This design exercise concerns a flavodoxin-like domain-containing protein from Actinomycetota, and a small helical binder meant to grip one face of it. Every structure and every verdict below comes from computation, not from a measurement, so whether any of these designs really binds is unknown.

Target: MNVVVVYESRTGTTREAAELIGGAARRAGADVHVFPIEHIELKPLAEADMVFVGSWVDGLFFFGQRPGGARKIWALPAIDRKRMSVFCTYAKNPGKTLRKMAGILEAKGAEVVEEQAFHRKRLDVGLDAYVADALAAVPVAGSGNRA
Starting design: MEEEKFKKELLDFLNYLYRALIKVIDKNGDDEEANPFFDKDFLDEFEKFLKSKKGKDAKKALKLLRKLRKKASESEDFSVSDIIDPLLRFLYRR

Predicted structure:
């Protein structure tokens, strides 16, 4: 099973989350590539069975939480019919960030199967379950032929 | 052999194109809904690259690019991913 993790990170927190997600997917038996969104390799992306897309929460004190780098998410290639999972990192309130990320990807034809927000100081909370649930959506998640 | 070399060169060019796109977005981007307009100079160089290649795959890719460029000239919401995706599909899903 081929997994790609793509992230947009301002201060490194989302990169750390992406690396943890990649590690969890590797422990589950996947072949994993982790890329910053500005330096993706298109062959692994095109061949991926699951793509995790992560960003940070952008917004002012008042409101307007949104994904950092939304235009770069919109520019992602190989989205049509791709199974995807979205994640974000936040300090206070993720707001509608995950729904906005999923909306961008779904408008381009992605099948978004999982969404998870991670608090920047508790990146591990819920991470293993999030990865397990996302990979379970792939029909051949490393062990599908045992029946 | 020459078809495998062409496919690798095309993939390398698509990777370059994507990275150039991201740099344009970083320079100019605060509009979260807009996809940056594709630079005509990049498309001209891409046509020149394809014209310089021999073989049926190069000719098919050139015809596809010209069709995509015509669509881009007719629509202001046409994006660079609308060019990259068909060519990636040409490489991997045909």
């Amino acid at each position: 099973m081929n997994v790609v993790v793509v992230y947009e990170s301002r201060t490194g927190t989302t990169r750390e989350a992406a690396e943890l997600i990649g590690g969890a997917a590797r422990r589950a038996g996947a072949d994993v590539h982790v890329f910053p969104i500005e330096h993706i390799e298109l062959k692994p992306l095109a061949e991926a069975d699951m793509v995790f897309v992560g960003s940070w929460v952008d917004g002012l004190f008042f409101f307007g939480q949104r994904p950092g780098g939304a235009r770069k998410i919109w520019a992602l290639p190989a989205i049509d019919r791709k199974r995807m999972s979205v994640f974000c990192t936040y300090a206070k309130n993720p707001g509608k960030t995950l729904r906005k990320m999923a909306g961008i990807l779904e408008a381009k034809g992605a099948e978004v199967v999982e969404e998870q927000a991670f608090h920047r100081k508790r990146l591990d909370v819920g991470l293993d379950a999030y990865v397990a649930d996302a990979l379970a959506a792939v029909p051949v998640a490393g062990s599908g032929n045992r029946a | 052999m020459e078809e495998e070399k062409f496919k690798k060169e095309l993939l390398d060019f698509l990777n370059y194109l994507y990275r150039a796109l991201i740099k344009v977005i970083d320079k100019n981007g605060d509009d979260e809904e807009a996809n940056p307009f594709f630079d005509k100079d990049f498309l001209d160089e891409f046509e020149k690259f394809l014209k310089s290649k021999k073989g049926k795959d190069a000719k098919k890719a050139l015809k596809l690019l010209r069709k995509l460029r015509k669509k881009a000239s007719e629509s202001e919401d046409f994006s660079v991913s609308d060019i990259i995706d068909p060519l990636l599909r040409f490489l991997y899903r045909r």

The binder lies across two target helices, one running through L42, K43, A46 and E47 and the other through R71, K72, W74 and A75, along with the loops beside them. Its first and fourth helices make most of the contacts. On helix 1, the side chain of N15 hydrogen-bonds to the backbone of target L42, Y18 does the same to the backbone of I37, I22 and I25 lie against K72, and D26 forms a salt bridge with K72. On helix 4, I84 sits against P77, the side chain of D85 hydrogen-bonds to the backbone of A78, and L88 and Y92 cover L42, K43 and A46. This design is the first reference; a mutant replaces it only if it ranks higher.

What happens when helix 1 is trimmed by two mutations, L to A at position 14 and N to G at position 15? In the reference, L14 only grazes target L42, while N15 packs against L42 and hydrogen-bonds to its backbone.

Result: the mutant is predicted to be harmful, and the reference stays. Its modelled pose is too uncertain to read contacts from. A likely factor is that glycine has no side chain with which to replace the hydrogen bond of N15, though the two mutations are not separated.

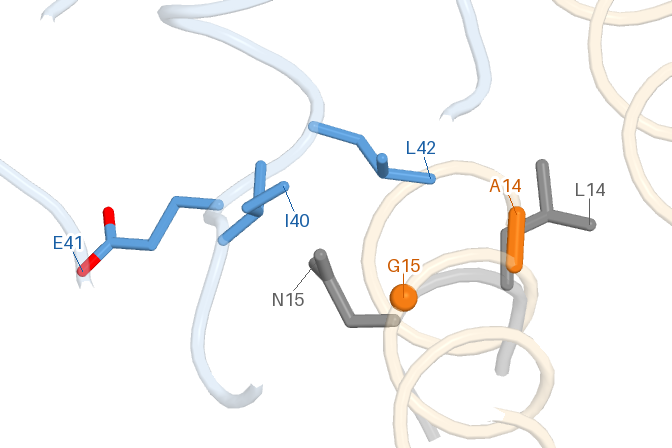
Mutations N15G and L14A near target residues I40, E41 and L42, with the old side chains in gray, the new ones in orange and the target in blue. Each close-up shows one of several predicted models, with close polar atoms joined by dashes; the text follows the consensus of the predictions, so the two can differ.

Does one extra carbon matter in an acidic side chain? This mutant carries D to E at position 26 and P to A at position 86. D26 forms a salt bridge with target K72; P86, on helix 4, has no steady target contact.

Result: the mutant is a better predicted binder and becomes the reference, with E26 and A86 carried forward. E26 keeps the salt bridge and also packs along K72, despite lying near the like-charged E38 of the target. The longer side chain probably helps it cover K72, but the share owed to A86 is unknown.

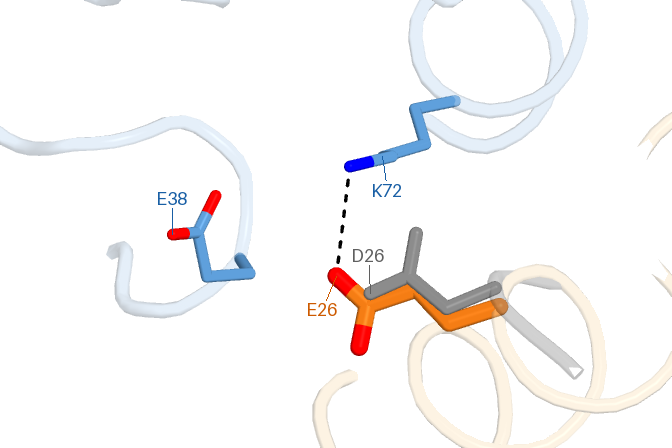
Mutation D26E beside target residues E38 and K72.

Can the interface take larger or oppositely charged side chains at three places? The mutations are L to Y at position 11, R to F at position 19 and D to R at position 85. L11 packs on target L42 and K43, R19 lightly touches the loop from E38 to E41, and D85 packs on P77 and A78 while bonding to the backbone of A78.

Result: this combination is computed to be strongly unfavorable, so the reference is unchanged. No reliable pose emerges to show what fails. Swapping an acid for a bulky base at position 85 may be part of the trouble, but three mutations share the blame.

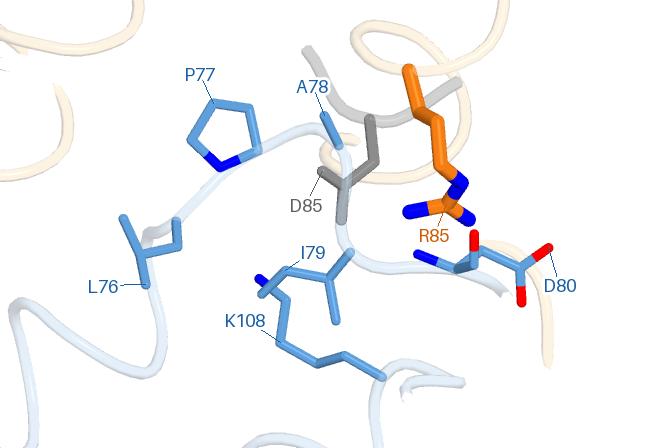
Mutation D85R near target residues L76, P77, A78, I79, D80 and K108.

How does the design respond to I to D at position 25, D to Q at position 30, D to F at position 85 and Y to K at position 92? I25 packs on target R71 and K72, D30 brushes R71, D85 holds the A78 backbone and Y92 rests on A46.

Result: the mutant ranks much lower, and the reference stays. Again the model gives no dependable pose. One plausible cause is K92, which would bring a positive charge near the target's K43, but nothing isolates it from the other three.

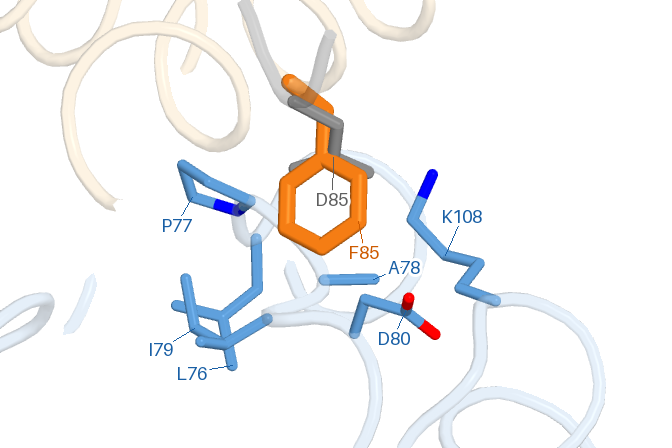
Mutation D85F, laid onto the earlier design's pose, near target residues L76, P77, A78, I79, D80 and K108.

Is the exact length of the acid at position 85 important? Here D becomes E at position 85, together with A to K at position 34. A34, at the start of helix 2, barely meets target R71; D85 has the contacts already described.

Result: the pair is predicted to be harmless, with no real change in rank, and the reference is kept. E85 still packs on A78, but its side chain now bonds to the backbone of target D80, and K34 finds no steady partner. Keeping the acid's polarity and charge may be why the swap is tolerated.

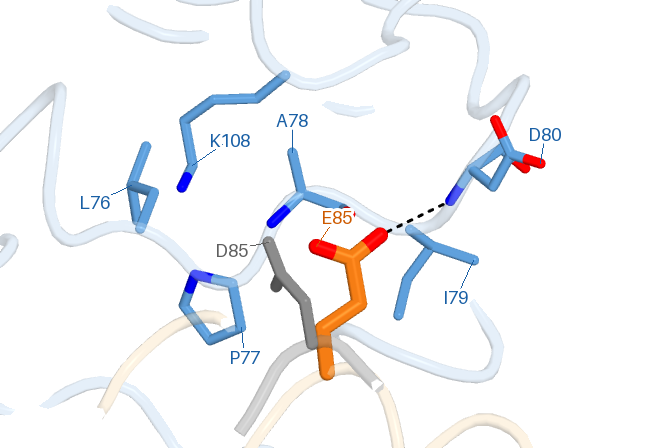
Mutation D85E near target residues L76, P77, A78, I79, D80 and K108.

What do L to K at position 14 and L to F at position 21 do to helix 1? L14 grazes target L42, and L21 packs on A75.

Result: the mutant is predicted to destabilize the complex by a large margin, leaving the reference in place. The pose is not trustworthy, so the contacts explain nothing directly. A charged lysine replacing a greasy leucine at position 14 is a reasonable suspect, with F21 not excluded.

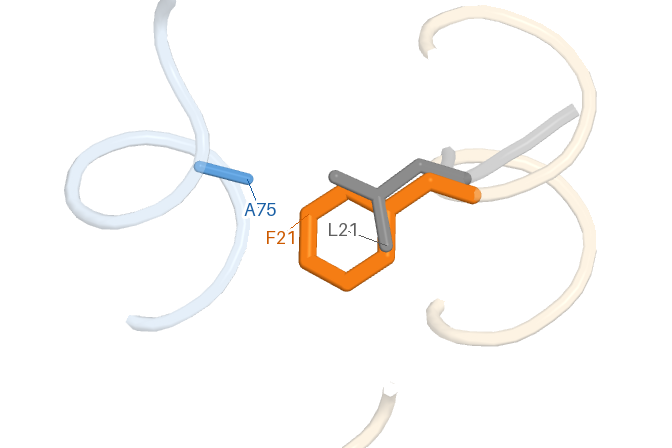
Mutation L21F near target residue A75.

Can three contact positions change together? The mutations are L to Y at position 21, D to S at position 85 and Y to F at position 92. In the reference, L21 packs on target A75, D85 on P77 and A78 with its bond to the A78 backbone, and Y92 on A46.

Result: the mutant ranks higher and becomes the reference, now with Y21, S85 and F92. Y21 still covers A75, S85 keeps the hydrogen bond while giving up the packing, and F92 reaches K43 as well as A46. Phenylalanine, lacking tyrosine's hydroxyl, may suit the greasy parts of those two residues, although the gain belongs to the trio.

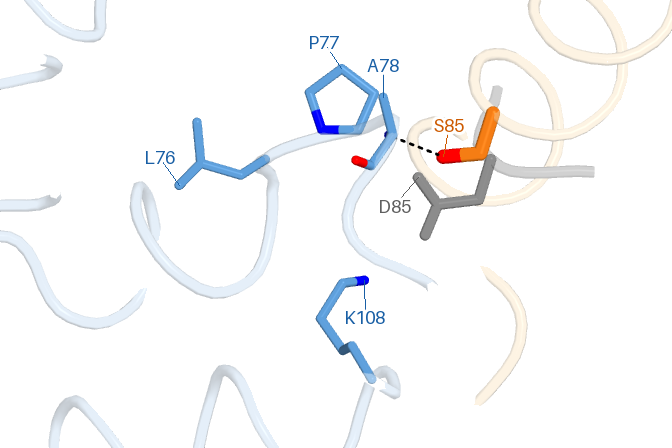
Mutation D85S near target residues L76, P77, A78 and K108.

Are polar groups needed at positions 21 and 26? This mutant has Y to F at position 21 and E to F at position 26. Y21 packs on target A75; E26 pairs with K72.

Result: the mutant is a far poorer predicted binder, and the reference holds. Both phenylalanines still touch their old neighbors, A75 and K72, but F26 carries no charge and cannot form the salt bridge. That loss is the clearest candidate, with F21 as a possible contributor.

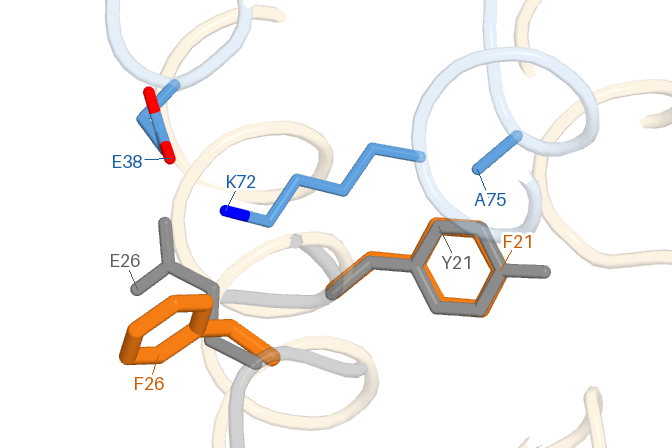
Mutations E26F and Y21F near target residues E38, K72 and A75.

What follows from R to Q at position 19, F to P at position 37, D to F at position 82 and I to F at position 84? R19 packs on target H39, D82 forms a salt bridge with K108, I84 packs on P77, and F37 on helix 2 has no steady target contact.

Result: the set is computed to be highly unfavorable, and the reference remains. There is no believable pose to inspect. Proline within helix 2 could disturb the binder's own fold, yet the lost charges at positions 19 and 82 could matter too.

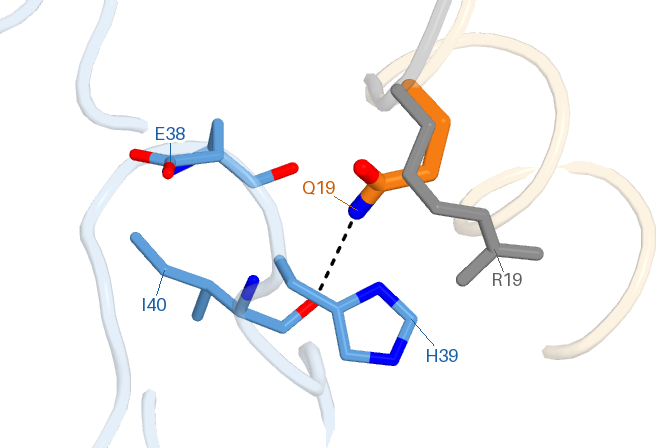
Mutation R19Q near target residues E38, H39 and I40.

Can neutral polar groups stand in at the contact surface? The mutations are E to Q at position 26, E to P at position 32 and L to S at position 88. E26 pairs with target K72, E32 skims R71, and L88 packs on L42.

Result: the mutant is predicted to be harmful, so nothing is carried forward. Q26 and S88 now only graze their former partners, while P32 touches R71 about as lightly as before. An uncharged glutamine cannot keep the salt bridge, and a small polar serine offers L42 little greasy surface; either loss could contribute.

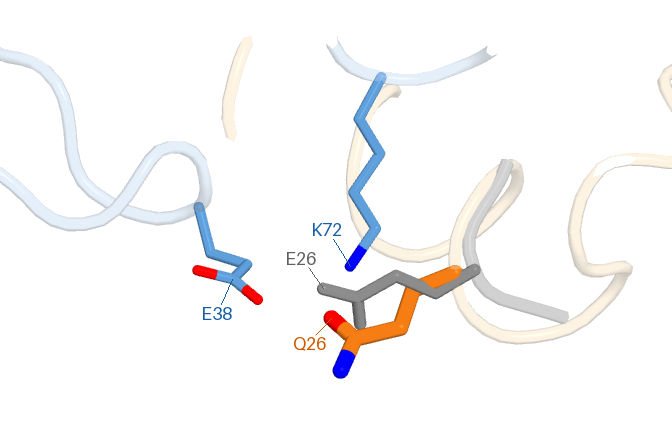
Mutation E26Q near target residues E38 and K72.

How does a flexible greasy side chain at position 22 behave alongside changes away from the target? I becomes M at position 22, with N to Y at position 28, N to I at position 35 and D to M at position 39. I22 packs on target E38 and K72; the other three have no steady target contact.

Result: the mutant is predicted to stabilize the complex by a large margin and becomes the reference, with M22, Y28, I35 and M39 kept. M22 holds E38 and K72 and adds A75, perhaps thanks to its longer side chain. The other three still lack target contacts, so any help from them would be indirect.

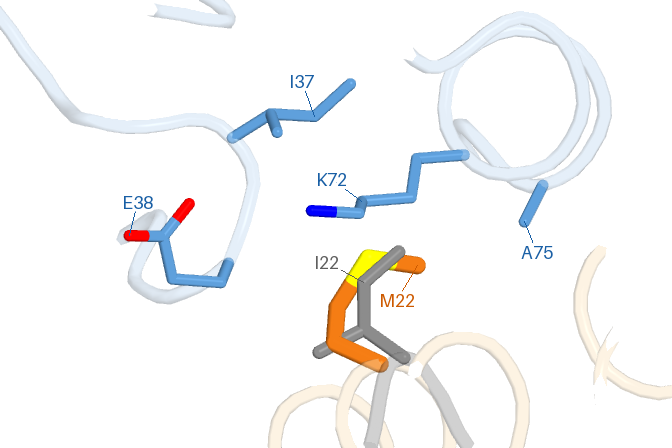
Mutation I22M near target residues I37, E38, K72 and A75.

Is packing enough at position 15? This mutant combines N to L at position 15, Y to F at position 21 and G to S at position 29. N15 packs on target L42 and bonds to its backbone, Y21 covers A75, and the backbone of G29 hydrogen-bonds to R71.

Result: the mutant ranks far lower, and the reference stands. L15 still packs on L42 and F21 on A75, but S29 merely brushes R71. Leucine's side chain cannot hydrogen-bond, a probable part of the penalty, alongside the weakened contact at position 29.

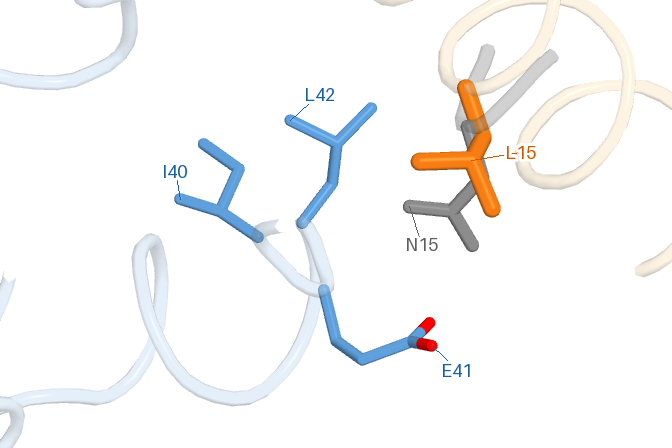
Mutation N15L near target residues I40, E41 and L42.

What if a contact at the edge shrinks while the binder changes elsewhere? The mutations are L to T at position 11, D to L at position 57, L to Y at position 65 and R to G at position 93. L11 packs on target K43; the other three residues touch nothing steadily.

Result: the combination is computed to be favorable and becomes the reference, carrying T11, L57, Y65 and G93. T11 only skims K43, and F92 loses its packing on A46. The contacts therefore do not explain the gain.

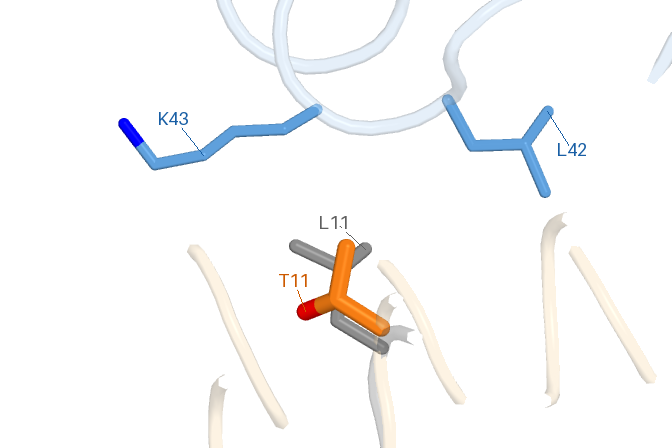
Mutation L11T near target residues L42 and K43.

Can mutations wholly off the interface shift the ranking? M becomes S at position 1, P becomes R at position 36 and D becomes P at position 41. None of the old residues has a steady target contact.

Result: the mutant is a better predicted binder, so S1, R36 and P41 join the reference. None of them meets the target. Nearby, E32 gains a salt bridge with target R71, while G29 and D30 lose their own links to it; this exchange does not clearly account for the improvement.

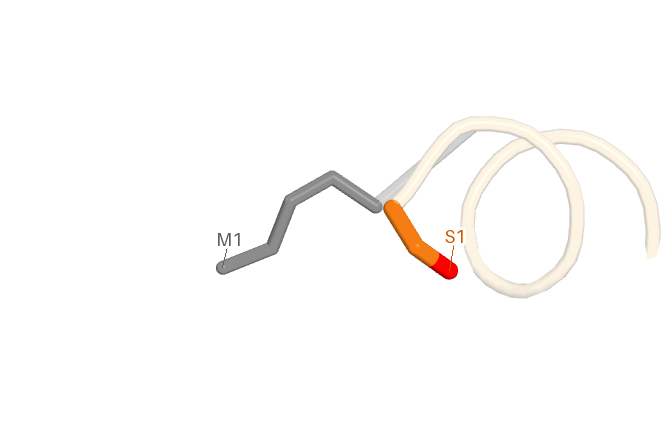
Mutation M1S, with no target residue close enough to be drawn.

How do M to S at position 22 and S to W at position 79 fare? M22 packs on target I37, E38, K72 and A75, and S79 sits against W74.

Result: the mutant is predicted to be harmful, and the reference is unchanged. S22 keeps only E38, and W79 has no steady contact at all. The short, polar serine probably cannot cover the surface that methionine did, though W79 may share the cost.

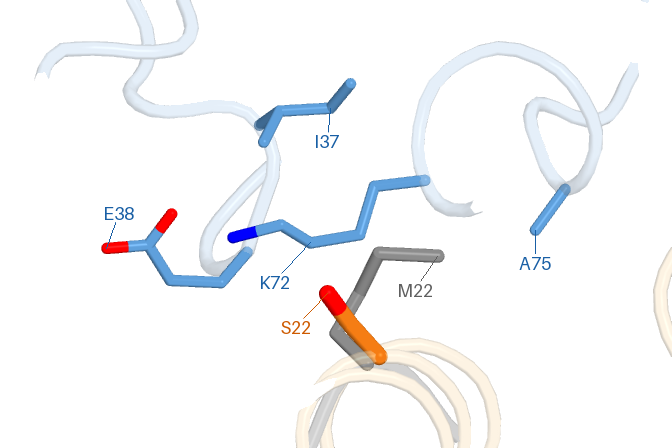
Mutation M22S near target residues I37, E38, K72 and A75.

Does helix 1 accept more polar side chains at L to Q at position 14 and I to T at position 25? L14 grazes target L42, and I25 packs on R71.

Result: the pair is strongly unfavorable by computation, and the reference stays. Q14 touches L42 as lightly as before, whereas T25 now barely reaches R71. Threonine's smaller, more polar side chain is a likely reason, but Q14 is not cleared.

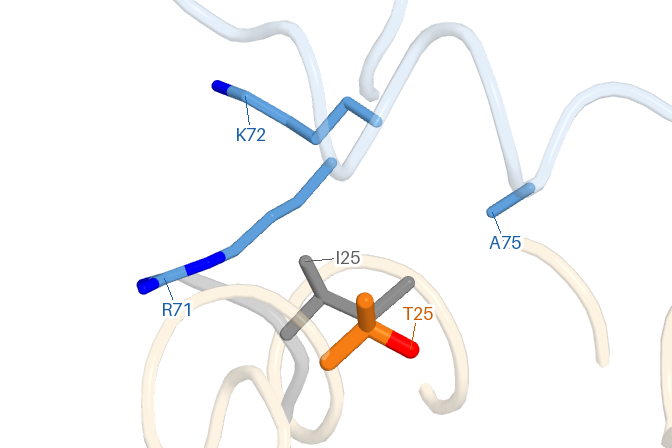
Mutation I25T near target residues R71, K72 and A75.

What do two added aromatic rings do, A to F at position 72 and L to F at position 87? Neither old residue has a steady target contact.

Result: the mutant is predicted to be neutral, ranking about level with the reference, which is kept. Neither phenylalanine gains a target contact, which fits the absence of a clear effect.

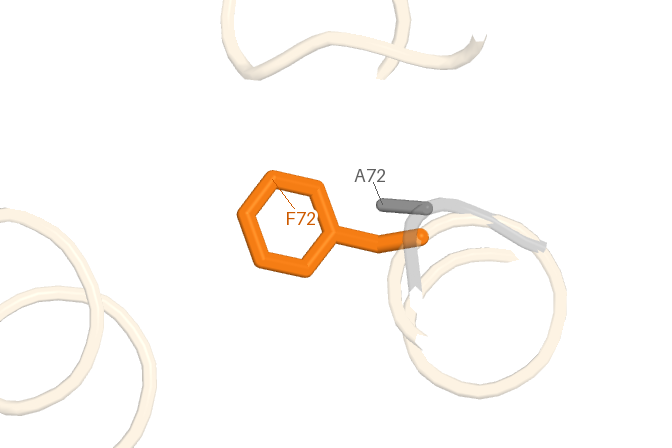
Mutation A72F, with no target residue close enough to be drawn.

The overall best is therefore the reference set by the mutant with S1, R36 and P41, which is predicted to be far better than the starting design.

Best design: SEEEKFKKELTDFLNYLYRAYMKVIEKYGDDEEAIRFFMKPFLDEFEKFLKSKKGKLAKKALKLYRKLRKKASESEDFSVSDIISALLRFLFGR

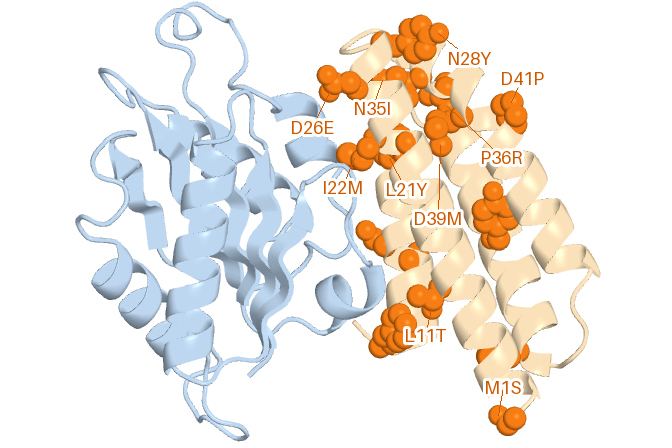
The whole best design in pale orange on the target in pale blue, with side chains that differ from the start shown as orange spheres.

What does this target want from a binder? The predictions favor a first helix that mixes greasy and polar contacts. Position 15 favors asparagine, which packs on L42 and bonds to its backbone; glycine and leucine both appear only in losing mutants. Position 22 favors a long, greasy side chain such as methionine over serine, and position 25 favors isoleucine over aspartate or threonine. Position 26 favors an acid facing K72, with glutamate in the better design and both uncharged replacements in poorer ones.

On helix 4, position 85 seems to favor a small or acidic group that can hydrogen-bond to the target's backbone, since aspartate, glutamate and serine all appear in competitive designs while arginine and phenylalanine do not. Leucine at position 88 and phenylalanine at position 92 suit the greasy patch around L42, K43 and A46.

The predictions advise against removing the charge at position 26, placing polar groups at positions 22 and 25, or replacing L14, R19 or Y21 without testing each alone. Most of these lessons come from combined mutations, so they are leanings, not rules. Several gains also came with changes that never touch the target, a reminder that contacts tell only part of the story.